# Side-chain replacements in a nanobody against ribosomal protein bS16

The target was small ribosomal subunit protein bS16 from the FCB group.

Target sequence: MAVVIRLRRSGAKKRPFYRIVVAHAAYQPRGQYIESLGYYSPIEPVQLEVDVDRAVSWLNRGAQPSETVRSLLAKTGTLAKWRGEDQTETATEETAVEETAVEETATE

Starting nanobody, numbered sequentially along the chain: QLQLVESGGGLVQAGGSLRLSCTASGSLLWMGWFRQGPGKEREFVAVIDGLDGSTYYVDSVKGRFTISRDNAKNTLYLQMNSLKSEDTAVYYCAATLPSRPLEKYWGKGTRVTVSS

Modelled complex:
């Protein structure tokens, strides 16, 4: 059963607030989920918290993040840590894995 | 990328009404209105969620302002009724793309002046 990482809206009549959840792809977006990895609040103040180590663990197990979640994981350094755990300093050249400690900051 | 174009601002007497418009293209995570009054920081006014259409307002405008969206025209509206001098501000349309969830895109702003 495919596993995804997606946003789950909390409180339909409140300020937009989302949990970042691991769930089976076949389940409804507001239904069951396996685990909460954090939260995202897009309106002022913008809030984002991710359990980076747990997120990396699920990524290593093949969990597929949604487009929005992938961007959130990138901003928290989760994708950089995931790539570092999967790559050595001699990693493939087409990835941004040259000796930077974080994702390449040249993305302006 | 995302362009936001506001209109509808102007001078109005207290107790009056204005309707602001903002055009935007594409699917959005949310769209909303912020305002910056004289000598104040920019503050949240209202938002509409791009997924389920739910709305949320700052307390000071509840019951007076209504946010809505016409998806066919890609246009966000703010109907402002019972205006008070405290509502005087530059009003900004703002939105977030699903692909860039931590970036806000801003319009240039439209000035609303409420006179006594």
């Amino acid at each position: 059963m495919a596993v995804v990482i997606r946003l789950r809206r909390s409180g339909a009549k409140k300020r937009p607030f989302y949990r970042i959840v691991v769930a089976h792809a076949a389940y409804q977006p507001r239904g069951q989920y396996i685990e909460s990895l954090g939260y995202y609040s897009p309106i002022e103040p913008v809030q984002l918290e991710v359990d980076v180590d747990r997120a990396v663990s699920w990524l290593n197990r093949g969990a597929q993040p949604s487009e929005t979640v992938r961007s959130l994981l990138a901003k928290t350094g989760t994708l950089a840590k995931w790539r570092g755990e999967d790559q050595t300093e001699t990693a493939t050249e087409e990835t941004a894995v040259e000796e930077t400690a974080v994702e390449e900051t040249a993305t302006e | 990328q995302l362009q936001l174009v506001e209109s509808g601002g102007g001078l109005v007497q207290a107790g009056g009404s204005l309707r602001l418009s903002c055009t935007a293209s594409g699917s959005l995570l949310w769209m909303g209105w912020f305002r910056q009054g004289p000598g104040k920081e920019r503050e949240f006014v209202a938002v509409i969620d791009g997924l389920d259409g739910s709305t949320y307002y700052v307390d000071s405008v509840k019951g007076r302002f209504t946010i809505s969206r016409d998806n066919a025209k890609n246009t966000l509206y703010l109907q402002m009724n019972s205006l008070k001098s405290e509502d005087t501000a530059v009003y900004y349309c703002a939105a977030t793309l699903p692909s860039r969830p931590l970036e806000k895109y801003w319009g240039k702003g439209t000035r609303v002046t409420v006179s006594s």

All structures and binding outcomes described here were computed predictions, not measurements.

## The CDR2 and CDR3 loops

Predicted binding with S54A improved. The binder's Ser54 had hydrogen-bonded to target Arg9, whereas alanine rested against that residue. Binder Phe44 also gained contact with target Arg15, and binder Asp59 formed a salt bridge with target Lys14. This mutant became the running best.

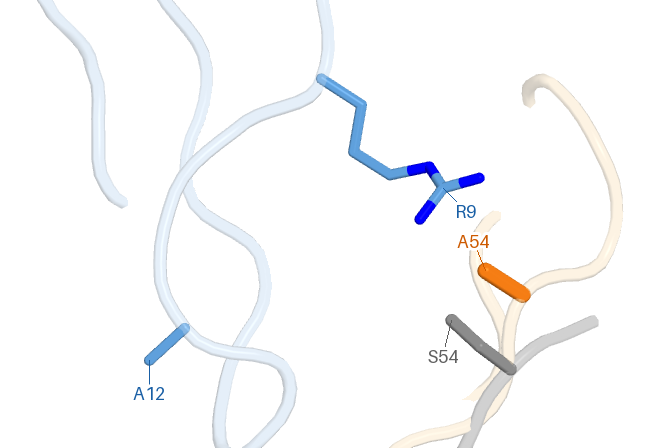
S54A beside target Arg9 and Ala12, with the old side chain gray, the new one orange and target residues blue. Only one of the repeated predictions is pictured each time, with dashes for its possible hydrogen bonds; the text follows the consensus of the predictions, so the two can differ.

With P98I/P101A, binding was expected to be far poorer. Binder Ile98 added contact with target Glu67, but Ala101 lost the proline's packing against target Thr68 and Ser71, despite a new backbone hydrogen bond to the latter. The missing ring at 101 may have mattered, although neither replacement was tested alone.

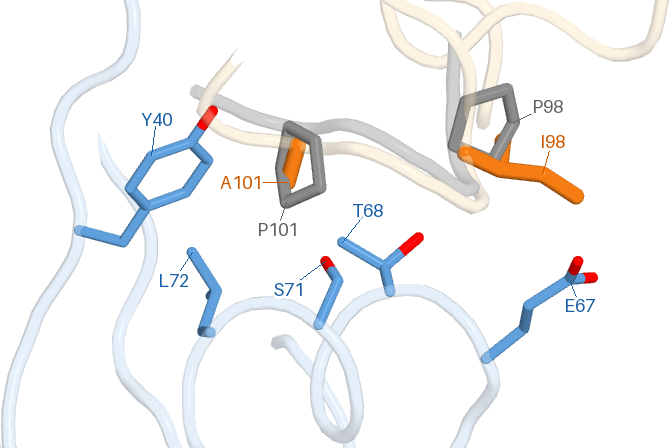
P98I/P101A with target Tyr40, Glu67, Thr68, Ser71 and Leu72.

D52Y/P98L improved modelled affinity, and both replacements were kept. Binder Asp52 had formed a salt bridge with target Arg9. Tyrosine instead lay against target Arg9, Tyr18, Pro29 and Arg30 and hydrogen-bonded to the backbone of target Leu7, which binder Leu51 now touched too. Binder Leu98 preserved the backbone hydrogen bond to target Thr68.

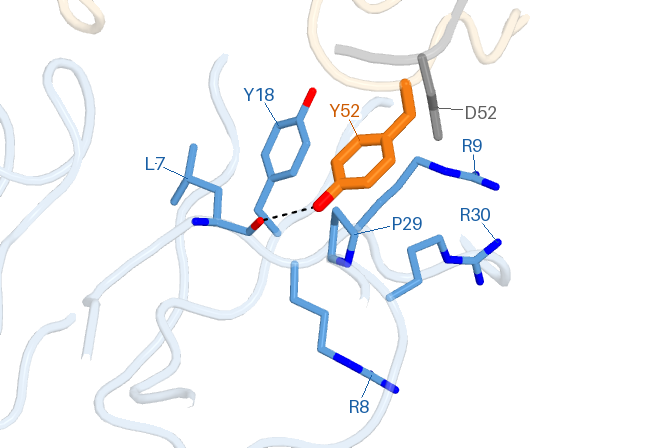
D52Y among target Leu7, Arg9, Tyr18, Pro29 and Arg30.

Computed binding with A54S worsened. Restoring serine brought back the hydrogen bond to target Arg9 in place of alanine's packing. A hydroxyl must shed water to bond at an interface, and here that exchange apparently did not pay. Alanine stayed.

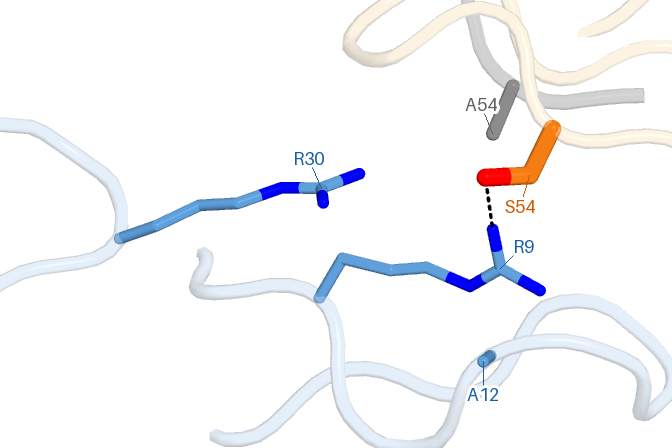
A54S near target Arg9, Ala12 and Arg30.

The T96A/K104R mutant was predicted to bind better and became the running best. Binder Lys104 had only grazed target Pro42 and Glu44, while arginine, with its broad guanidinium group, hydrogen-bonded to the backbone of the former and made a salt bridge with the latter. Binder position 96 had no lasting contact either way, but an indirect contribution remained possible.

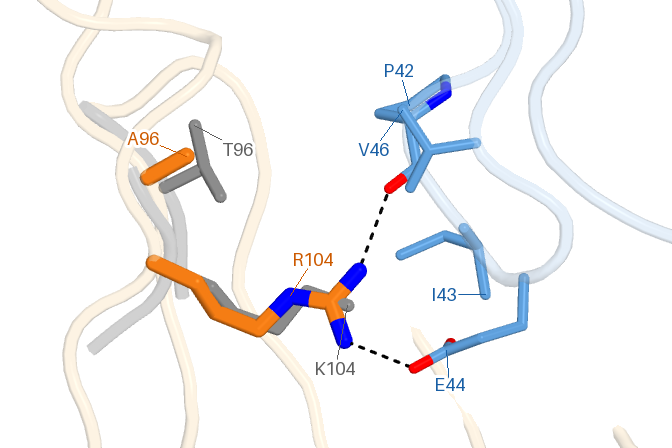
T96A/K104R with target Pro42, Ile43, Glu44 and Val46.

G50L raised predicted affinity and was carried forward. Neither glycine nor leucine at this CDR2 position touched the target consistently, so the contacts did not explain the gain. Replacing a flexible glycine may have steadied the loop.

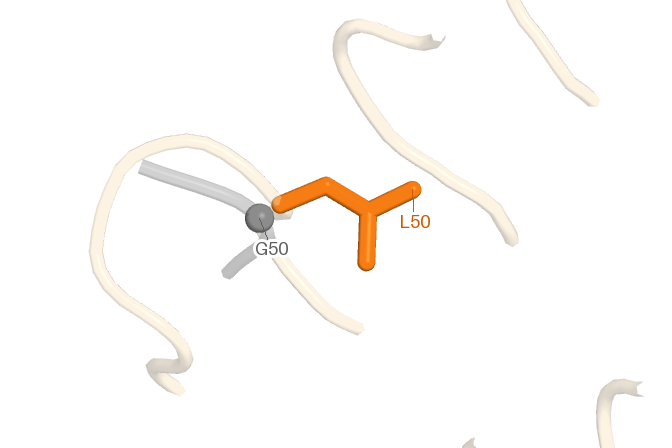
G50L, with no target residue close enough to be drawn.

Modelled binding with D49I/R104Y worsened sharply. Binder Ile49 touched target Pro16 but could not keep aspartate's hydrogen bond to target Tyr18. Binder Tyr104 bonded to the target backbone at Pro42 and Glu44 but lacked the charge for a salt bridge. Either lost polar interaction could have contributed.

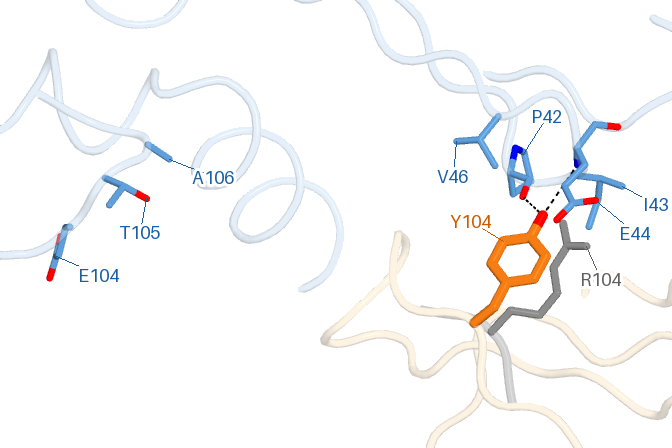
R104Y beside target Pro42, Ile43, Glu44 and Val46.

## The patch around target Arg9 and Arg30

With L29F/Y52D, binding was expected to be poorer. In CDR1, Phe29 kept target Tyr40 and traded Thr68 for the target's Leu7, Tyr18 and Pro42. Binder Asp52 and Asp49 both formed salt bridges with target Arg9, but tyrosine's wider contacts were gone. The new interactions apparently did not cover the losses.

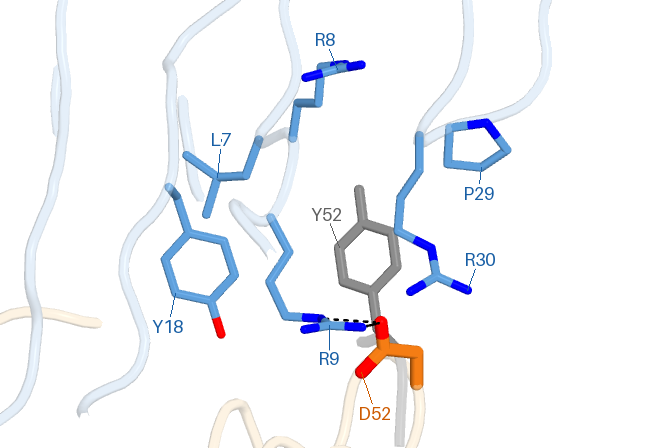
Y52D with target Leu7, Arg9, Tyr18, Pro29 and Arg30.

Y52N/E103D weakened computed affinity. Binder Asn52 touched only target Arg9. Neither acid at binder position 103 made a stable contact, yet neighbouring Arg104 lost its salt bridge to target Glu44 while gaining a bond to the backbone of target Ile43. The cost could have come from either loop.

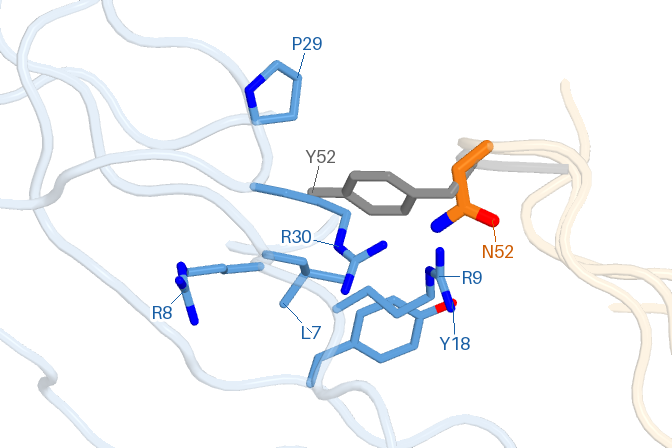
Y52N near target Leu7, Arg9, Tyr18 and Arg30.

Predicted binding with Y52E/R104L fell steeply. Binder Glu52 paired with target Arg9 and touched target Arg30, but abandoned the rest of tyrosine's footprint. Binder Leu104 merely brushed target Pro42, its nonpolar side chain offering neither arginine's hydrogen bond nor its salt bridge.

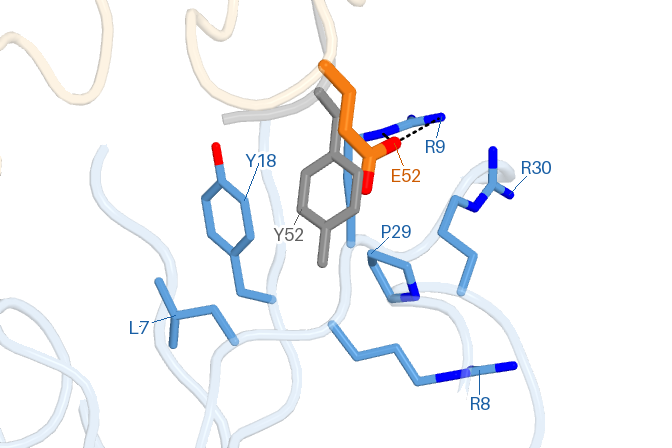
Y52E beside target Arg9, Tyr18, Pro29 and Arg30.

The Y52R mutant was expected to bind far more poorly. Arginine still lay against target Arg9 and Arg30, but placed a positive charge beside theirs and lost the target's Leu7, Tyr18 and Pro29. Repulsion probably compounded the loss of the aromatic ring.

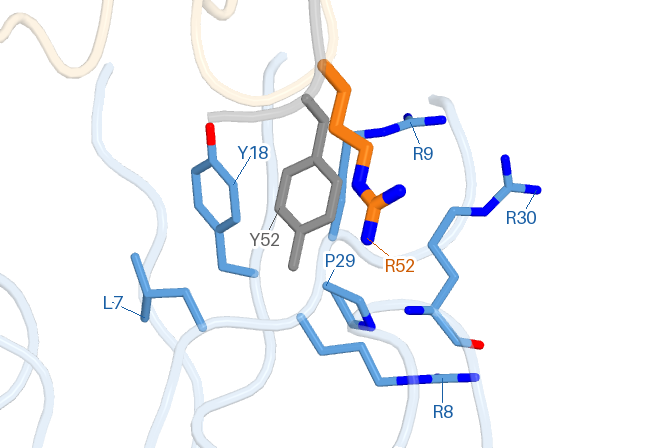
Y52R with target Leu7, Arg9, Pro29 and Arg30.

Y52S greatly weakened modelled affinity. Serine scarcely reached target Arg9, and binder Leu51 lost contact with target Leu7. A hydroxyl on so short a side chain seemed no substitute for a ring spanning the patch.

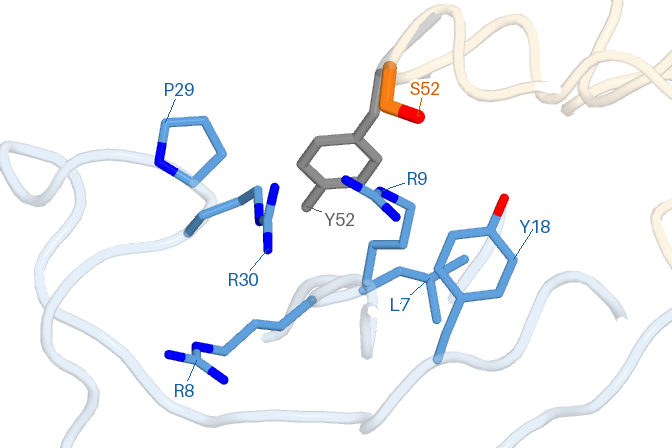
Y52S among target Leu7, Arg9, Tyr18 and Pro29.

## The surface around target Tyr40 and Ile43

Computed binding with P101M worsened greatly. Methionine kept the backbone hydrogen bond to target Tyr40 but no longer touched target Ser71. Nearby, binder Leu98 lost its hydrogen bond to target Thr68, and binder Ser99 left target Glu67. Proline's rigid ring probably held CDR3 against this target helix, a reading that also fitted the earlier mutant containing P101A.

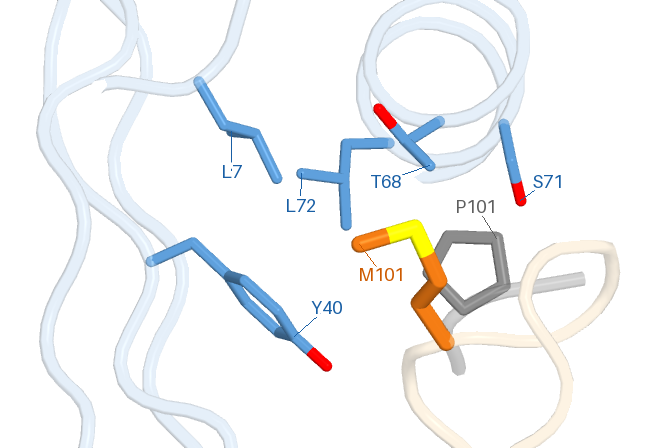
P101M with target Tyr40, Thr68, Ser71 and Leu72.

With V47E/E103R, binding was predicted to be far poorer. The mutant could not be placed reliably on the target, so its contacts were unknown. Binder Val47 had sat against target Pro16 and Ile43, a nonpolar setting likely to disfavor a charge. Binder Glu103 had made no persistent contact, but reversing its charge could also have mattered.

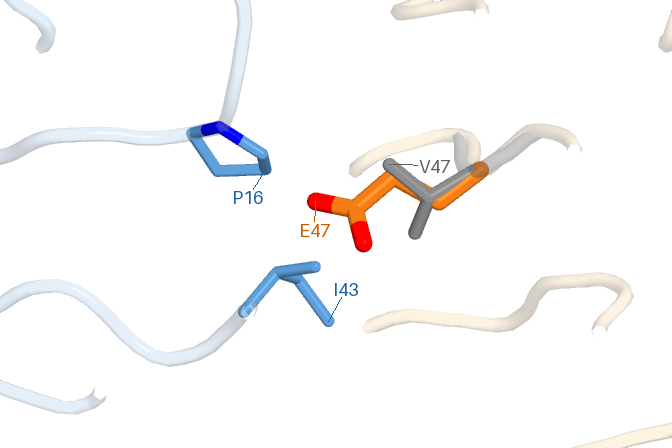
V47E laid onto the earlier design's pose, beside target Pro16 and Ile43.

## CDR2 and its flanks

Y52D alone weakened predicted affinity. Aspartate regained its salt bridge with target Arg9 but gave up the target's Leu7, Tyr18, Pro29 and Arg30, and binder Arg104 lost its pairing with target Glu44. This reversal isolated tyrosine's value and suggested that broad coverage outweighed a matching charge.

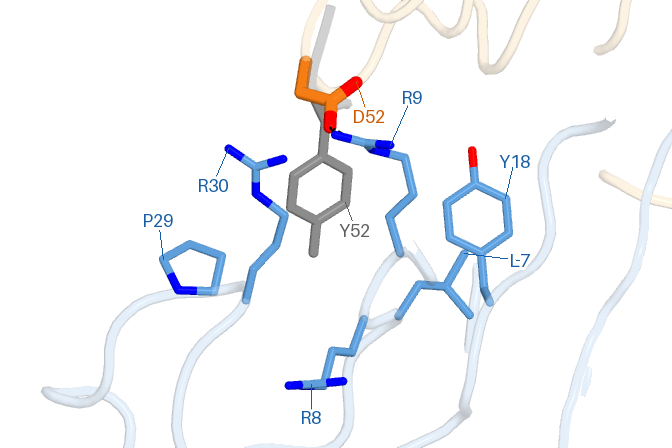
Y52D beside target Leu7, Arg9, Tyr18, Pro29 and Arg30.

Modelled binding with V47I/L51I worsened. Binder Ile47 kept valine's contacts with target Pro16 and Ile43, while binder Ile51 only skimmed target Leu7. Branching closer to the backbone may have spoiled the fit at 51, though the extra bulk at 47 could not be excluded.

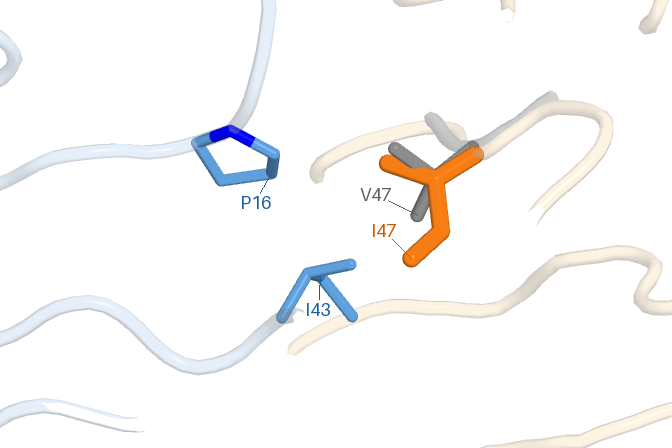
V47I next to target Pro16 and Ile43.

With A54Q, binding was expected to be comparable, and the running best kept alanine. Glutamine leaned on target Arg9 as alanine had, although binder Tyr56 lost its hydrogen bond to that residue. Packing therefore seemed more relevant at 54 than small size.

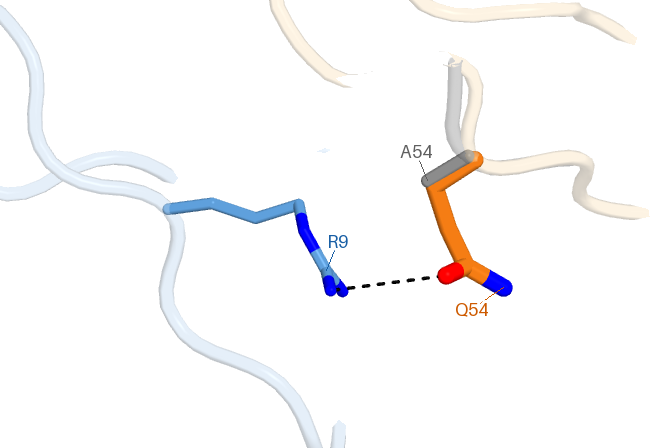
A54Q beside target Arg9.

Y56R sharply reduced computed affinity. Binder Tyr56 had hydrogen-bonded to target Arg9 and lain along the target loop of Lys14, Arg15 and Pro16. In a shifted pose, arginine instead bonded to the target backbone at Lys13 and Arg15 and touched target Phe17, and the salt bridge from binder Asp59 to target Lys14 disappeared. This basic loop probably suited an aromatic ring better than another positive charge.

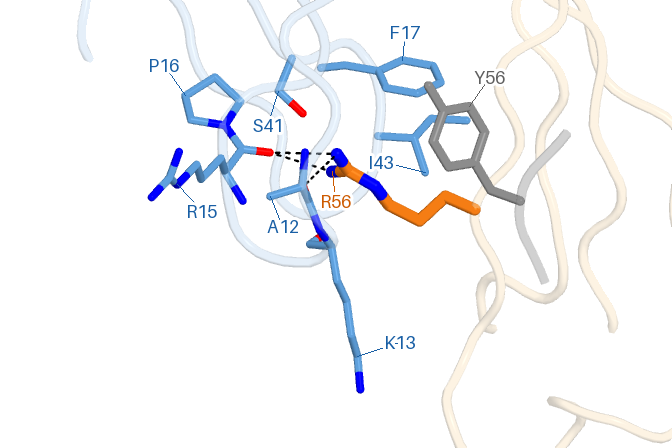
Y56R with target Lys13, Arg15, Pro16 and Phe17.

## The whole interface

The best design overall carried G50L/D52Y/S54A/T96A/P98L/K104R and was predicted to bind far better than the starting nanobody, with a confidently modelled interface.

Final sequence: QLQLVESGGGLVQAGGSLRLSCTASGSLLWMGWFRQGPGKEREFVAVIDLLYGATYYVDSVKGRFTISRDNAKNTLYLQMNSLKSEDTAVYYCAAALLSRPLERYWGKGTRVTVSS

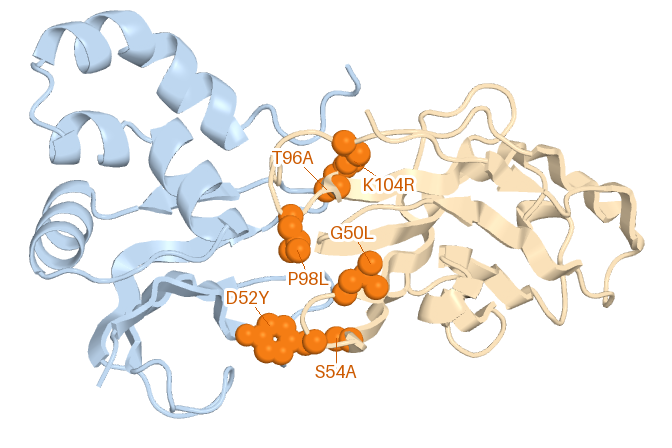
The final complex, with the target pale blue, the binder pale orange and side chains that differ from the start as orange spheres.

On the target's basic face, the predictions favored tyrosines at binder positions 52 and 56, with a residue at 54 that packed against target Arg9, either alanine or glutamine. Leucine was preferred over glycine at 50, despite making no steady contact. In CDR3 they favored Pro101 against target Tyr40 and the adjacent helix.

Evidence from paired replacements, and so less certain, supported binder Arg104 for pairing with target Glu44 and binder Asp49 for bonding to target Tyr18. It likewise supported the binder's nonpolar Val47 against target Pro16 and Ile43, and its Leu51 against target Leu7.

The predictions argued against arginine at 52 or 56, short side chains at 52, serine at 54 and giving up proline at 101. Even beside the target's arginines, they preferred a tyrosine that covered the surface to an aspartate that matched the charge.